The binder covers a surface of strands and loops, flanked by helices, on the ATPase component of an ABC-type cobalt transport system. The starting design, a 63-residue minibinder, pairs two of its strands with the target's strands and lays its helix against a target helix.

Target sequence: MIEARDVLVTYDDTVAVDRVSLTIPDGQWVILAGANGSGKTSLVRTFNGLVSVESGEVAINGTPVTEDLVAARTAVAMVFQHPRDQIVAPTVEGDVAFGPANLGLSRESIQDRVRESLAAVEMTGRESARIDALSGGERARVAIAGALAMQPDHLVLDEPFAGLDESARFAVLDRLERYQPLELGS

Starting design: MKYKIELEKIKIGKLVNFAVRMSKKGEKPKFPLIINLGPDIKTEEEAEKAAKKIVKYLKEKYQ

Computed backbone of the complex, before any changes:
């Protein structure tokens, strides 16, 4: 559950998020539509502490982001669309493993999460493939797999449809609805 | 019952934004998805139009 209570975000003299309160329950899909400069990106980036609040509070599963940043970033995984969004390894396996490795999981647990997250995005068997050899669509799946490998309660896609026409947006949305993480041991 | 689909107006900064909310009753969702649309939406009117088209798409698909 994501809870924002009177969240204020400012940049110098500009109010980007003006005392916003909202709740996103577990299992709810939310699509935010707004004009450029409407504050939606700044708001969404408060959910995992990427943007700091000036006042108010964001709580993830009842815990303020400021009290436990690791818990917030584990529960709320973000996928950035930009081509320069942090290729951290030359291979698919290395890139997807990055988040789980930062959690201090065993090598076996990391490998299990990589395998299952790639299966969820229809990339089974592509672990050793090079990132720079992937199509744009395959890179998008790997980015989603990297986020899924964190086993989040909320997956955030930040501007995933840039440059797509309306029919292409609906095709991507339809594919996202079919993605499923495999059951993981708790 | 299939899905509950709602359109909500939300003022975040100076401009009105639109949240399309979808939830499935009786099943645990497989991965809940938050999508931040952009960057090609330039006005509140374009944002509302985009949100309403998404609502129509989701309602036709999920009844």
């Amino acid at each position: 559950m994501i809870e924002a209570r009177d969240v204020l975000v400012t940049y110098d003299d500009t109010v980007a998020v003006d005392r916003v309160s909202l709740t996103i329950p577990d299992g709810q899909w939310v699509i935010l539509a707004g004009a450029n400069g409407s504050g939606k990106t700044s708001l969404v980036r408060t959910f995992n502490g990427l943007v700091s609040v000036e006042s108010g509070e964001v709580a993830i599963n009842g815990t303020p982001v400021t009290e436990d940043l690791v818990a917030a970033r584990t529960a709320v995984a973000m996928v950035f669309q930009h081509p320069r969004d942090q290729i951290v390894a030359p291979t698919v396996e290395g890139d997807v493993a990055f988040g789980p490795a930062n959690l201090g999981l065993s090598r076996e647990s990391i490998q299990d999460r990589v395998r299952e997250s790639l299966a969820a995005v229809e990339m089974t068997g592509r672990e050793s493939a090079r990132i720079d050899a992937l199509s744009g669509g395959e890179r998008a799946r790997v980015a989603i797999a990297g986020a899924l490998a964190m086993q989040p309660d909320h997956l955030v896609l930040d501007e995933p449809f840039a440059g797509l026409d309306e029919s292409a947006r609906f095709a991507v949305l339809d594919r996202l609805e079919r993605y499923q993480p495999l059951e993981l041991g708790s | 019952m299939k899905y509950k689909i709602e359109l909500e107006k939300i003022k975040i900064g100076k401009l009105v934004n639109f949240a399309v909310r979808m939830s499935k009753k009786g099943e645990k969702p497989k991965f809940p998805l938050i999508i931040n649309l952009g960057p090609d939406i330039k006005t509140e009117e374009e944002a509302e139009k985009a949100a309403k088209k998404i609502v129509k798409y989701l309602k036709e698909k999920y009844q």

All structures are computed, and each outcome comes from comparing predicted interfaces, not from measurement. Swap positions always refer to the binder.

## Design 1

The swaps are R to K at position 21, I to K at 34 and K to M at 42. Binder R21 hydrogen-bonds to target T23 and Q28, I34 pairs with a target strand and touches its V156, and loop residue K42 grazes the target.

The prediction is that binding weakens sharply. Binder K21 loses both hydrogen bonds, and K34 loses the strand pairing. A charge probably suits the hydrophobic site at 34 poorly, although no swap is tested alone.

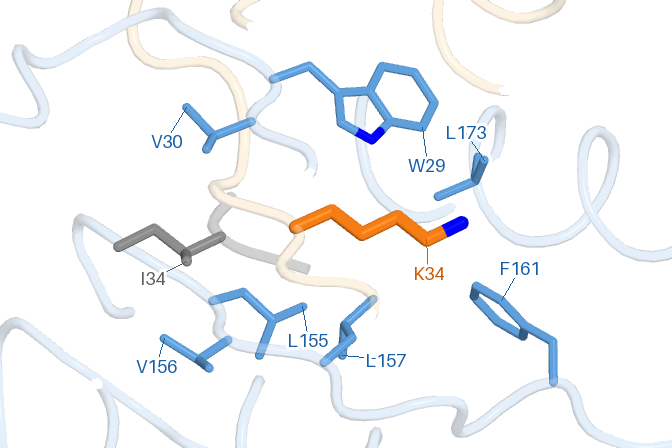
I to K at position 34 (old side chain gray, new orange), with target residues including V30, L155 and L157 in blue. Only one of the repeated predictions is pictured each time, with dashes for its possible hydrogen bonds; the text follows the consensus of the predictions, so the two can differ.

## Design 2

This design swaps V to F at position 20, P to T at 39 and K to N at 61. The old residues respectively pair with target I31, rest on target E159 and A162, and form salt bridges with target D174 and E177.

One would expect much weaker binding than with the best design so far. Binder F20 adds packing on target I31, but T39 loses its packing and N61 both salt bridges, losses that plausibly outweigh the gain.

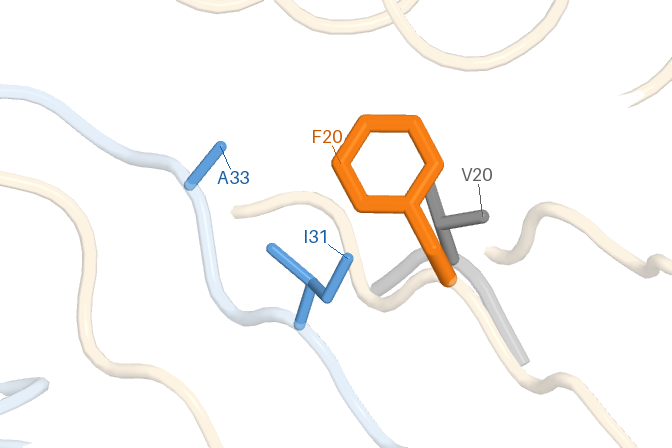
V to F at position 20, beside target I31 and A33.

## Design 3

The swaps are N to E at position 17, L to M at 37 and A to W at 51. Binder N17 hydrogen-bonds to target S38, L37 nestles among target I31, L32, A33 and F161, and helix residue A51 grazes target A33.

Together they greatly impair predicted binding. Binder M37 stops packing against target I31 and L32, while E17 and W51 gain contacts. Poorer hydrophobic fit or crowding by tryptophan may contribute.

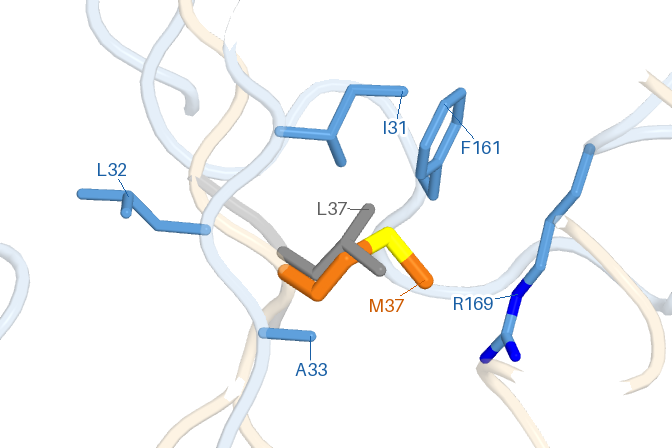
L to M at position 37, near target I31, A33 and F161.

## Design 4

The swaps are L to I at position 33, N to Q at 36 and G to D at 38. Binder L33 lies among target W29, L155, L157 and L176, N36 hydrogen-bonds to target T41 and D158, and G38 skims a target loop.

Binding is predicted to stay about the same. Binder I33 and Q36 retain those contacts and the strand pairing, which probably explains the tolerance. D38 bonds to target G163, while a salt bridge to target R169 disappears.

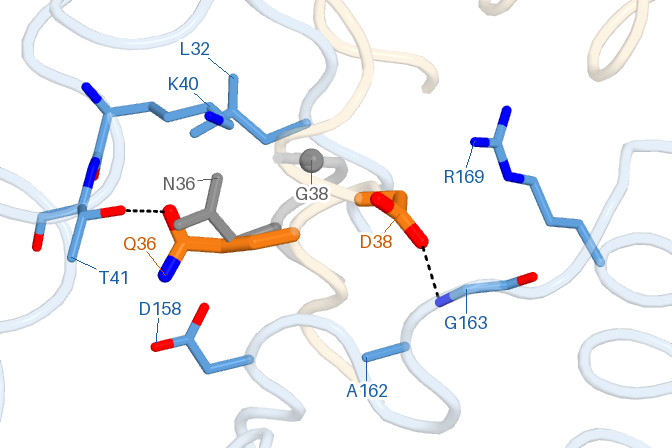
N to Q at position 36 and G to D at 38, near target T41, D158 and G163.

## Design 5

The single swap is F to L at position 31, a loop residue resting on target L148.

One would expect this variant to bind about as tightly. Leucine keeps that contact and adds target P152 and L155, suggesting that an aromatic ring is unnecessary here.

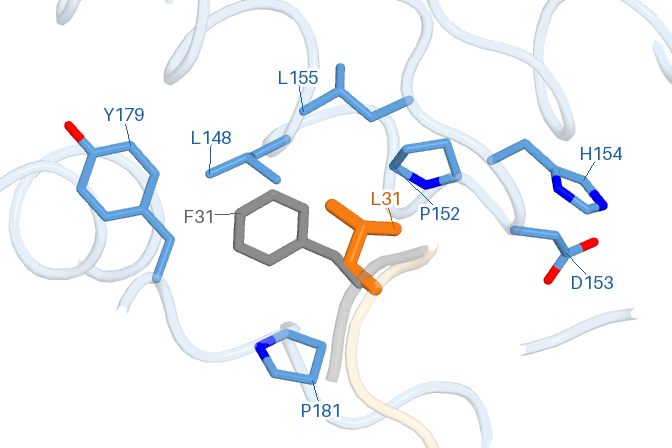
F to L at position 31, near target L148, P152 and L155.

## Design 6

Swapping N to S at position 36 shortens a strand residue that touches target K40 and hydrogen-bonds to target T41 and D158.

The change leaves predicted binding essentially unaltered. Serine keeps the backbone pairing and the bond to target D158, so the other two contacts appear dispensable.

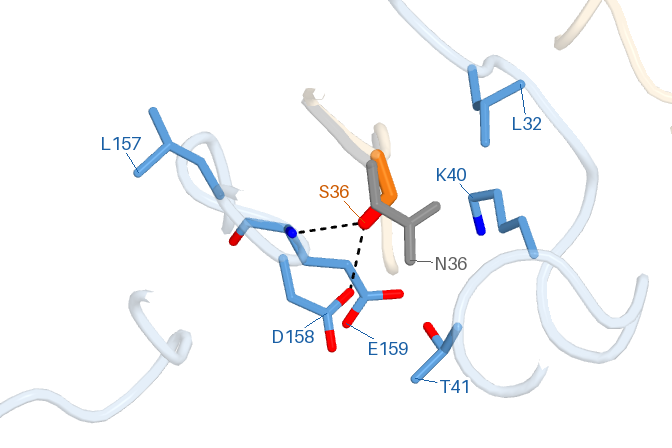
N to S at position 36, near target K40, T41 and D158.

## Design 7

The swaps are L to V at position 15, N to D at 17 and R to Y at 21. Binder L15 and N17 contact target S38, and R21 bonds to target T23 and Q28.

The prediction is a large drop in binding. Binder V15 and D17 still reach target S38, whereas Y21 lies against target Q28 and V30 without arginine's hydrogen bonds, a possible source of the loss.

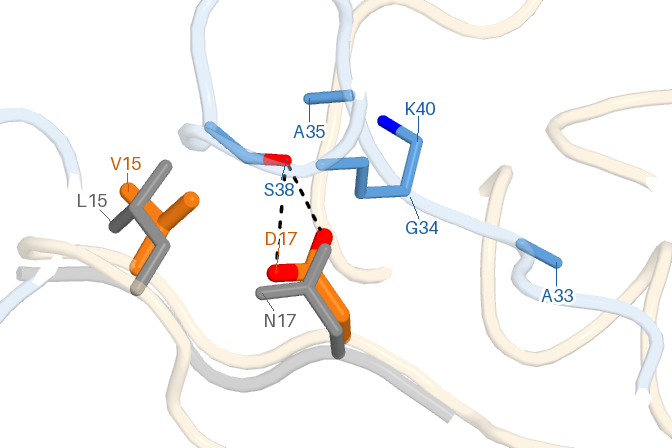
N to D at position 17 and L to V at 15, near target G34, S38 and K40.

## Design 8

This design swaps I to A at position 10, V to L at 20 and S to A at 23. These strand residues respectively touch target L22, pair with target I31 and graze target G27.

Much weaker binding is expected. The binder shifts, A10 loses target L22, L20 pairs with target W29 instead, and binder I12 loses several contacts. The swaps seem to disturb how the strands seat.

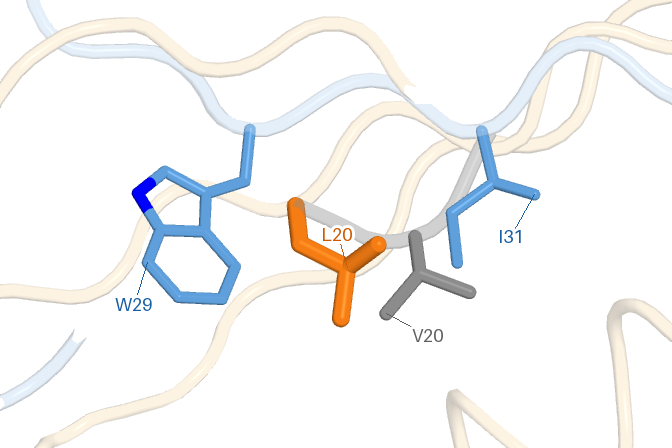
V to L at position 20, beside target W29 and I31, with the old binder overlaid on the new pose.

## Design 9

The swap is R to E at position 21, where arginine hydrogen-bonds to target Q28 and the backbone of target T23.

Placed in the best design so far, it impairs predicted binding. Glutamate still touches target Q28 but makes neither bond. Lysine and tyrosine also lack them, suggesting that arginine's long reach and multiple hydrogen-bond donors matter.

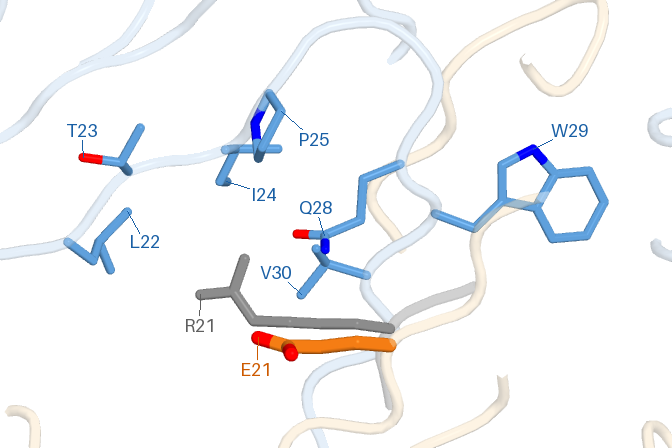
R to E at position 21, near target T23 and Q28.

## Design 10

The swap is P to G at position 29, a loop residue lying against target G27.

The prediction is that binding stays about level. Glycine makes no lasting contact, so the proline's packing probably contributes little.

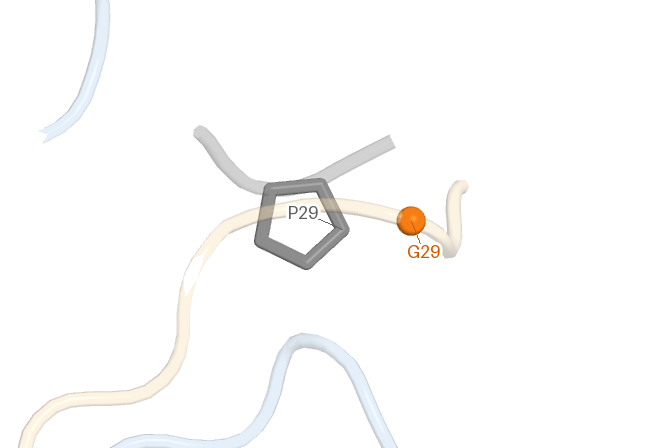
P to G at position 29, with the old binder overlaid on the new pose.

## Design 11

The swaps are L to I at position 33, L to Y at 37 and P to A at 39. The two leucines occupy hydrophobic sites by target W29 and F161 respectively, and the proline rests on target E159 and A162.

One would expect tighter binding, and all three swaps carry forward. Binder Y37 keeps most of leucine's packing and adds hydrogen bonds to target R169 and G34. I33 preserves its contacts, and the backbones of binder G38 and A39 bond to target E159. Tyrosine plausibly suits a hydrophobic site with a polar rim, though the loop may also contribute.

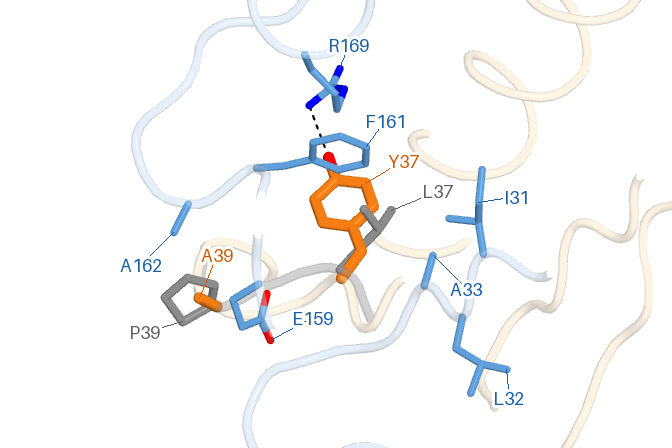
L to Y at position 37 and P to A at 39, near target E159, F161 and R169.

## Design 12

The swaps are I to L at position 12, F to L at 31 and Y to E at 57. Binder I12 sits among target residues including V17, V20 and L43, F31 touches target L148 and Y179, and Y57 contacts target F170 and D174.

The combination impairs modelled binding. Binder L12 loses target V17, and E57 forms a salt bridge with target R169 but approaches the like-charged target E166. Since leucine at 31 is tolerated alone in design 5, the other swaps are likelier causes.

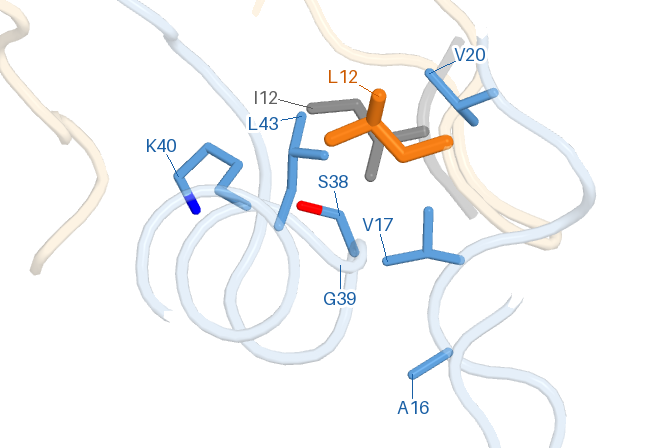
I to L at position 12, near target V17, V20 and L43.

## Design 13

The swaps are I to T at position 12, N to H at 17 and E to F at 44. Binder I12 fills its largely hydrophobic site, N17 bonds to target S38, and helix residue E44 has no lasting contact.

Binding is predicted to weaken. Binder T12 packs only against target V20, while H17 still bonds to target S38 and F44 grazes target A35. The smaller, polar threonine probably underfills its site.

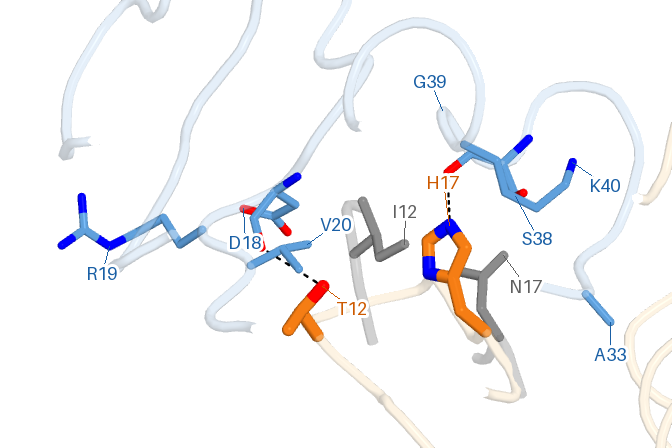
I to T at position 12 and N to H at 17, near target V20 and S38, with the old binder overlaid on the new pose.

## Design 14

The swaps are F to W at position 31, Y to L at 37 and K to R at 42. Binder F31 touches target L148 and Y179, Y37 bonds to target R169, and K42 skims target A35.

This variant is expected to bind about as tightly as the best design so far. Binder L37 loses target I31 and R169, while W31 spreads onto target A120, P152, Q180 and P181. Gains and losses may cancel.

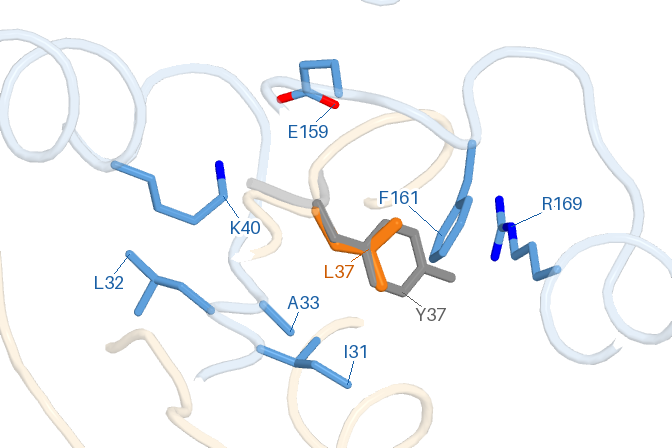
Y to L at position 37, near target I31, F161 and R169.

## Design 15

The swap is Y to Q at position 37, where the ring lies against target I31, A33, F161 and R169.

This change reduces predicted binding. Glutamine keeps the backbone pairing but packs only against target F161, suggesting that the site needs hydrophobic bulk.

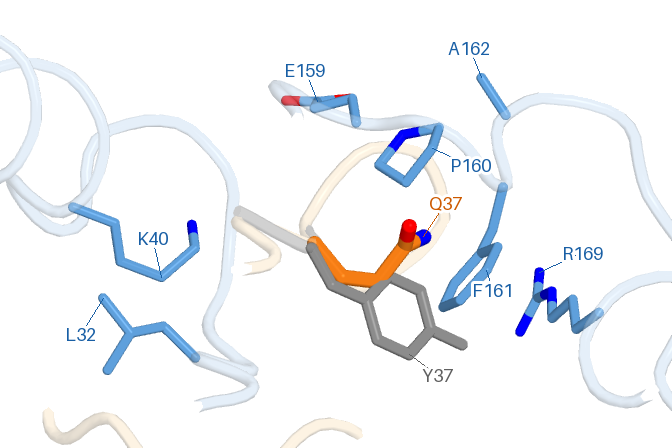
Y to Q at position 37, near target L32, F161 and R169.

## Design 16

The swap is P to G at position 32, at the start of a strand. The proline touches target G27 and D153 and pairs with target L155.

The prediction is that binding strengthens, and the swap carries forward. Glycine adds a backbone hydrogen bond with target D153, and nearby binder K30 gains one with target P181. Glycine's flexibility and its backbone NH, which proline lacks, probably let the pairing extend.

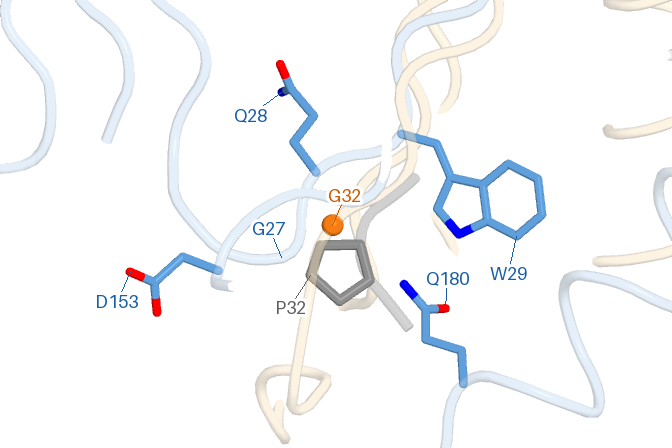
P to G at position 32, near target G27 and D153.

## Design 17

The swaps are Y to F at position 3, E to A at 27 and Y to W at 62. Binder Y3 hydrogen-bonds to target E177, E27 touches target L184, and Y62 contacts target D174 and E177.

One would expect roughly equal binding. Binder F3 loses its hydrogen bond and A27 its contact, while W62 adds packing against target W29 and L173, perhaps compensating.

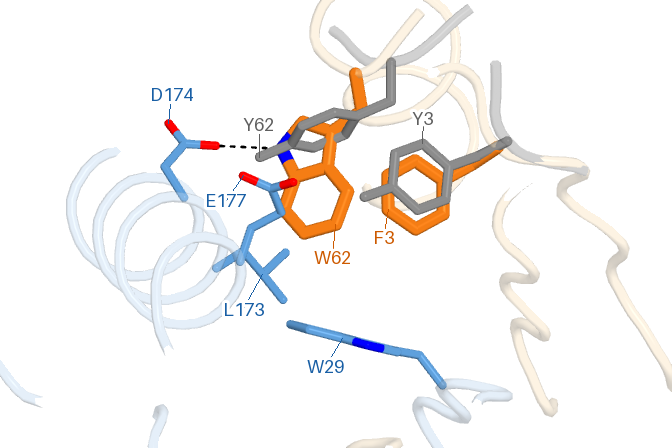
Y to W at position 62 and Y to F at 3, near target W29, L173 and E177.

## The resulting binder

Design 16 is the best overall and is predicted to bind far more strongly than the start. It carries L to I at position 33, L to Y at 37, P to A at 39 and P to G at 32.

Final sequence: MKYKIELEKIKIGKLVNFAVRMSKKGEKPKFGIIINYGADIKTEEEAEKAAKKIVKYLKEKYQ

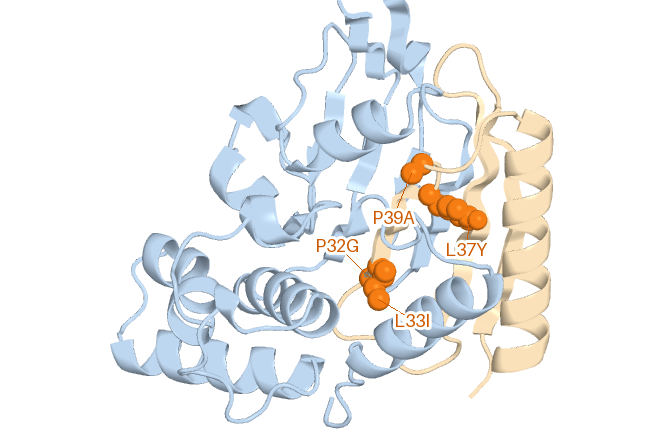
The final complex, with the target pale blue, the binder pale orange and side chains that differ from the start as orange spheres.

The predictions favor a binder that pairs its backbone with the target's strands through positions 18 to 22 and 32 to 37. Single swaps give the clearest preferences: arginine over glutamate at 21, glycine over proline at 32, and tyrosine over glutamine at 37, where leucine may also serve. Combined swaps suggest, less firmly, keeping isoleucine at 10, 12 and 34, tyrosine at 57, and lysine at 61 facing the target's acidic helix.

Positions 29, 31, 33 and 36 tolerate the alternatives tried. The predictions argue against putting charged or small polar side chains into the hydrophobic sites, placing an acid near target E166, or disrupting the strand pairing.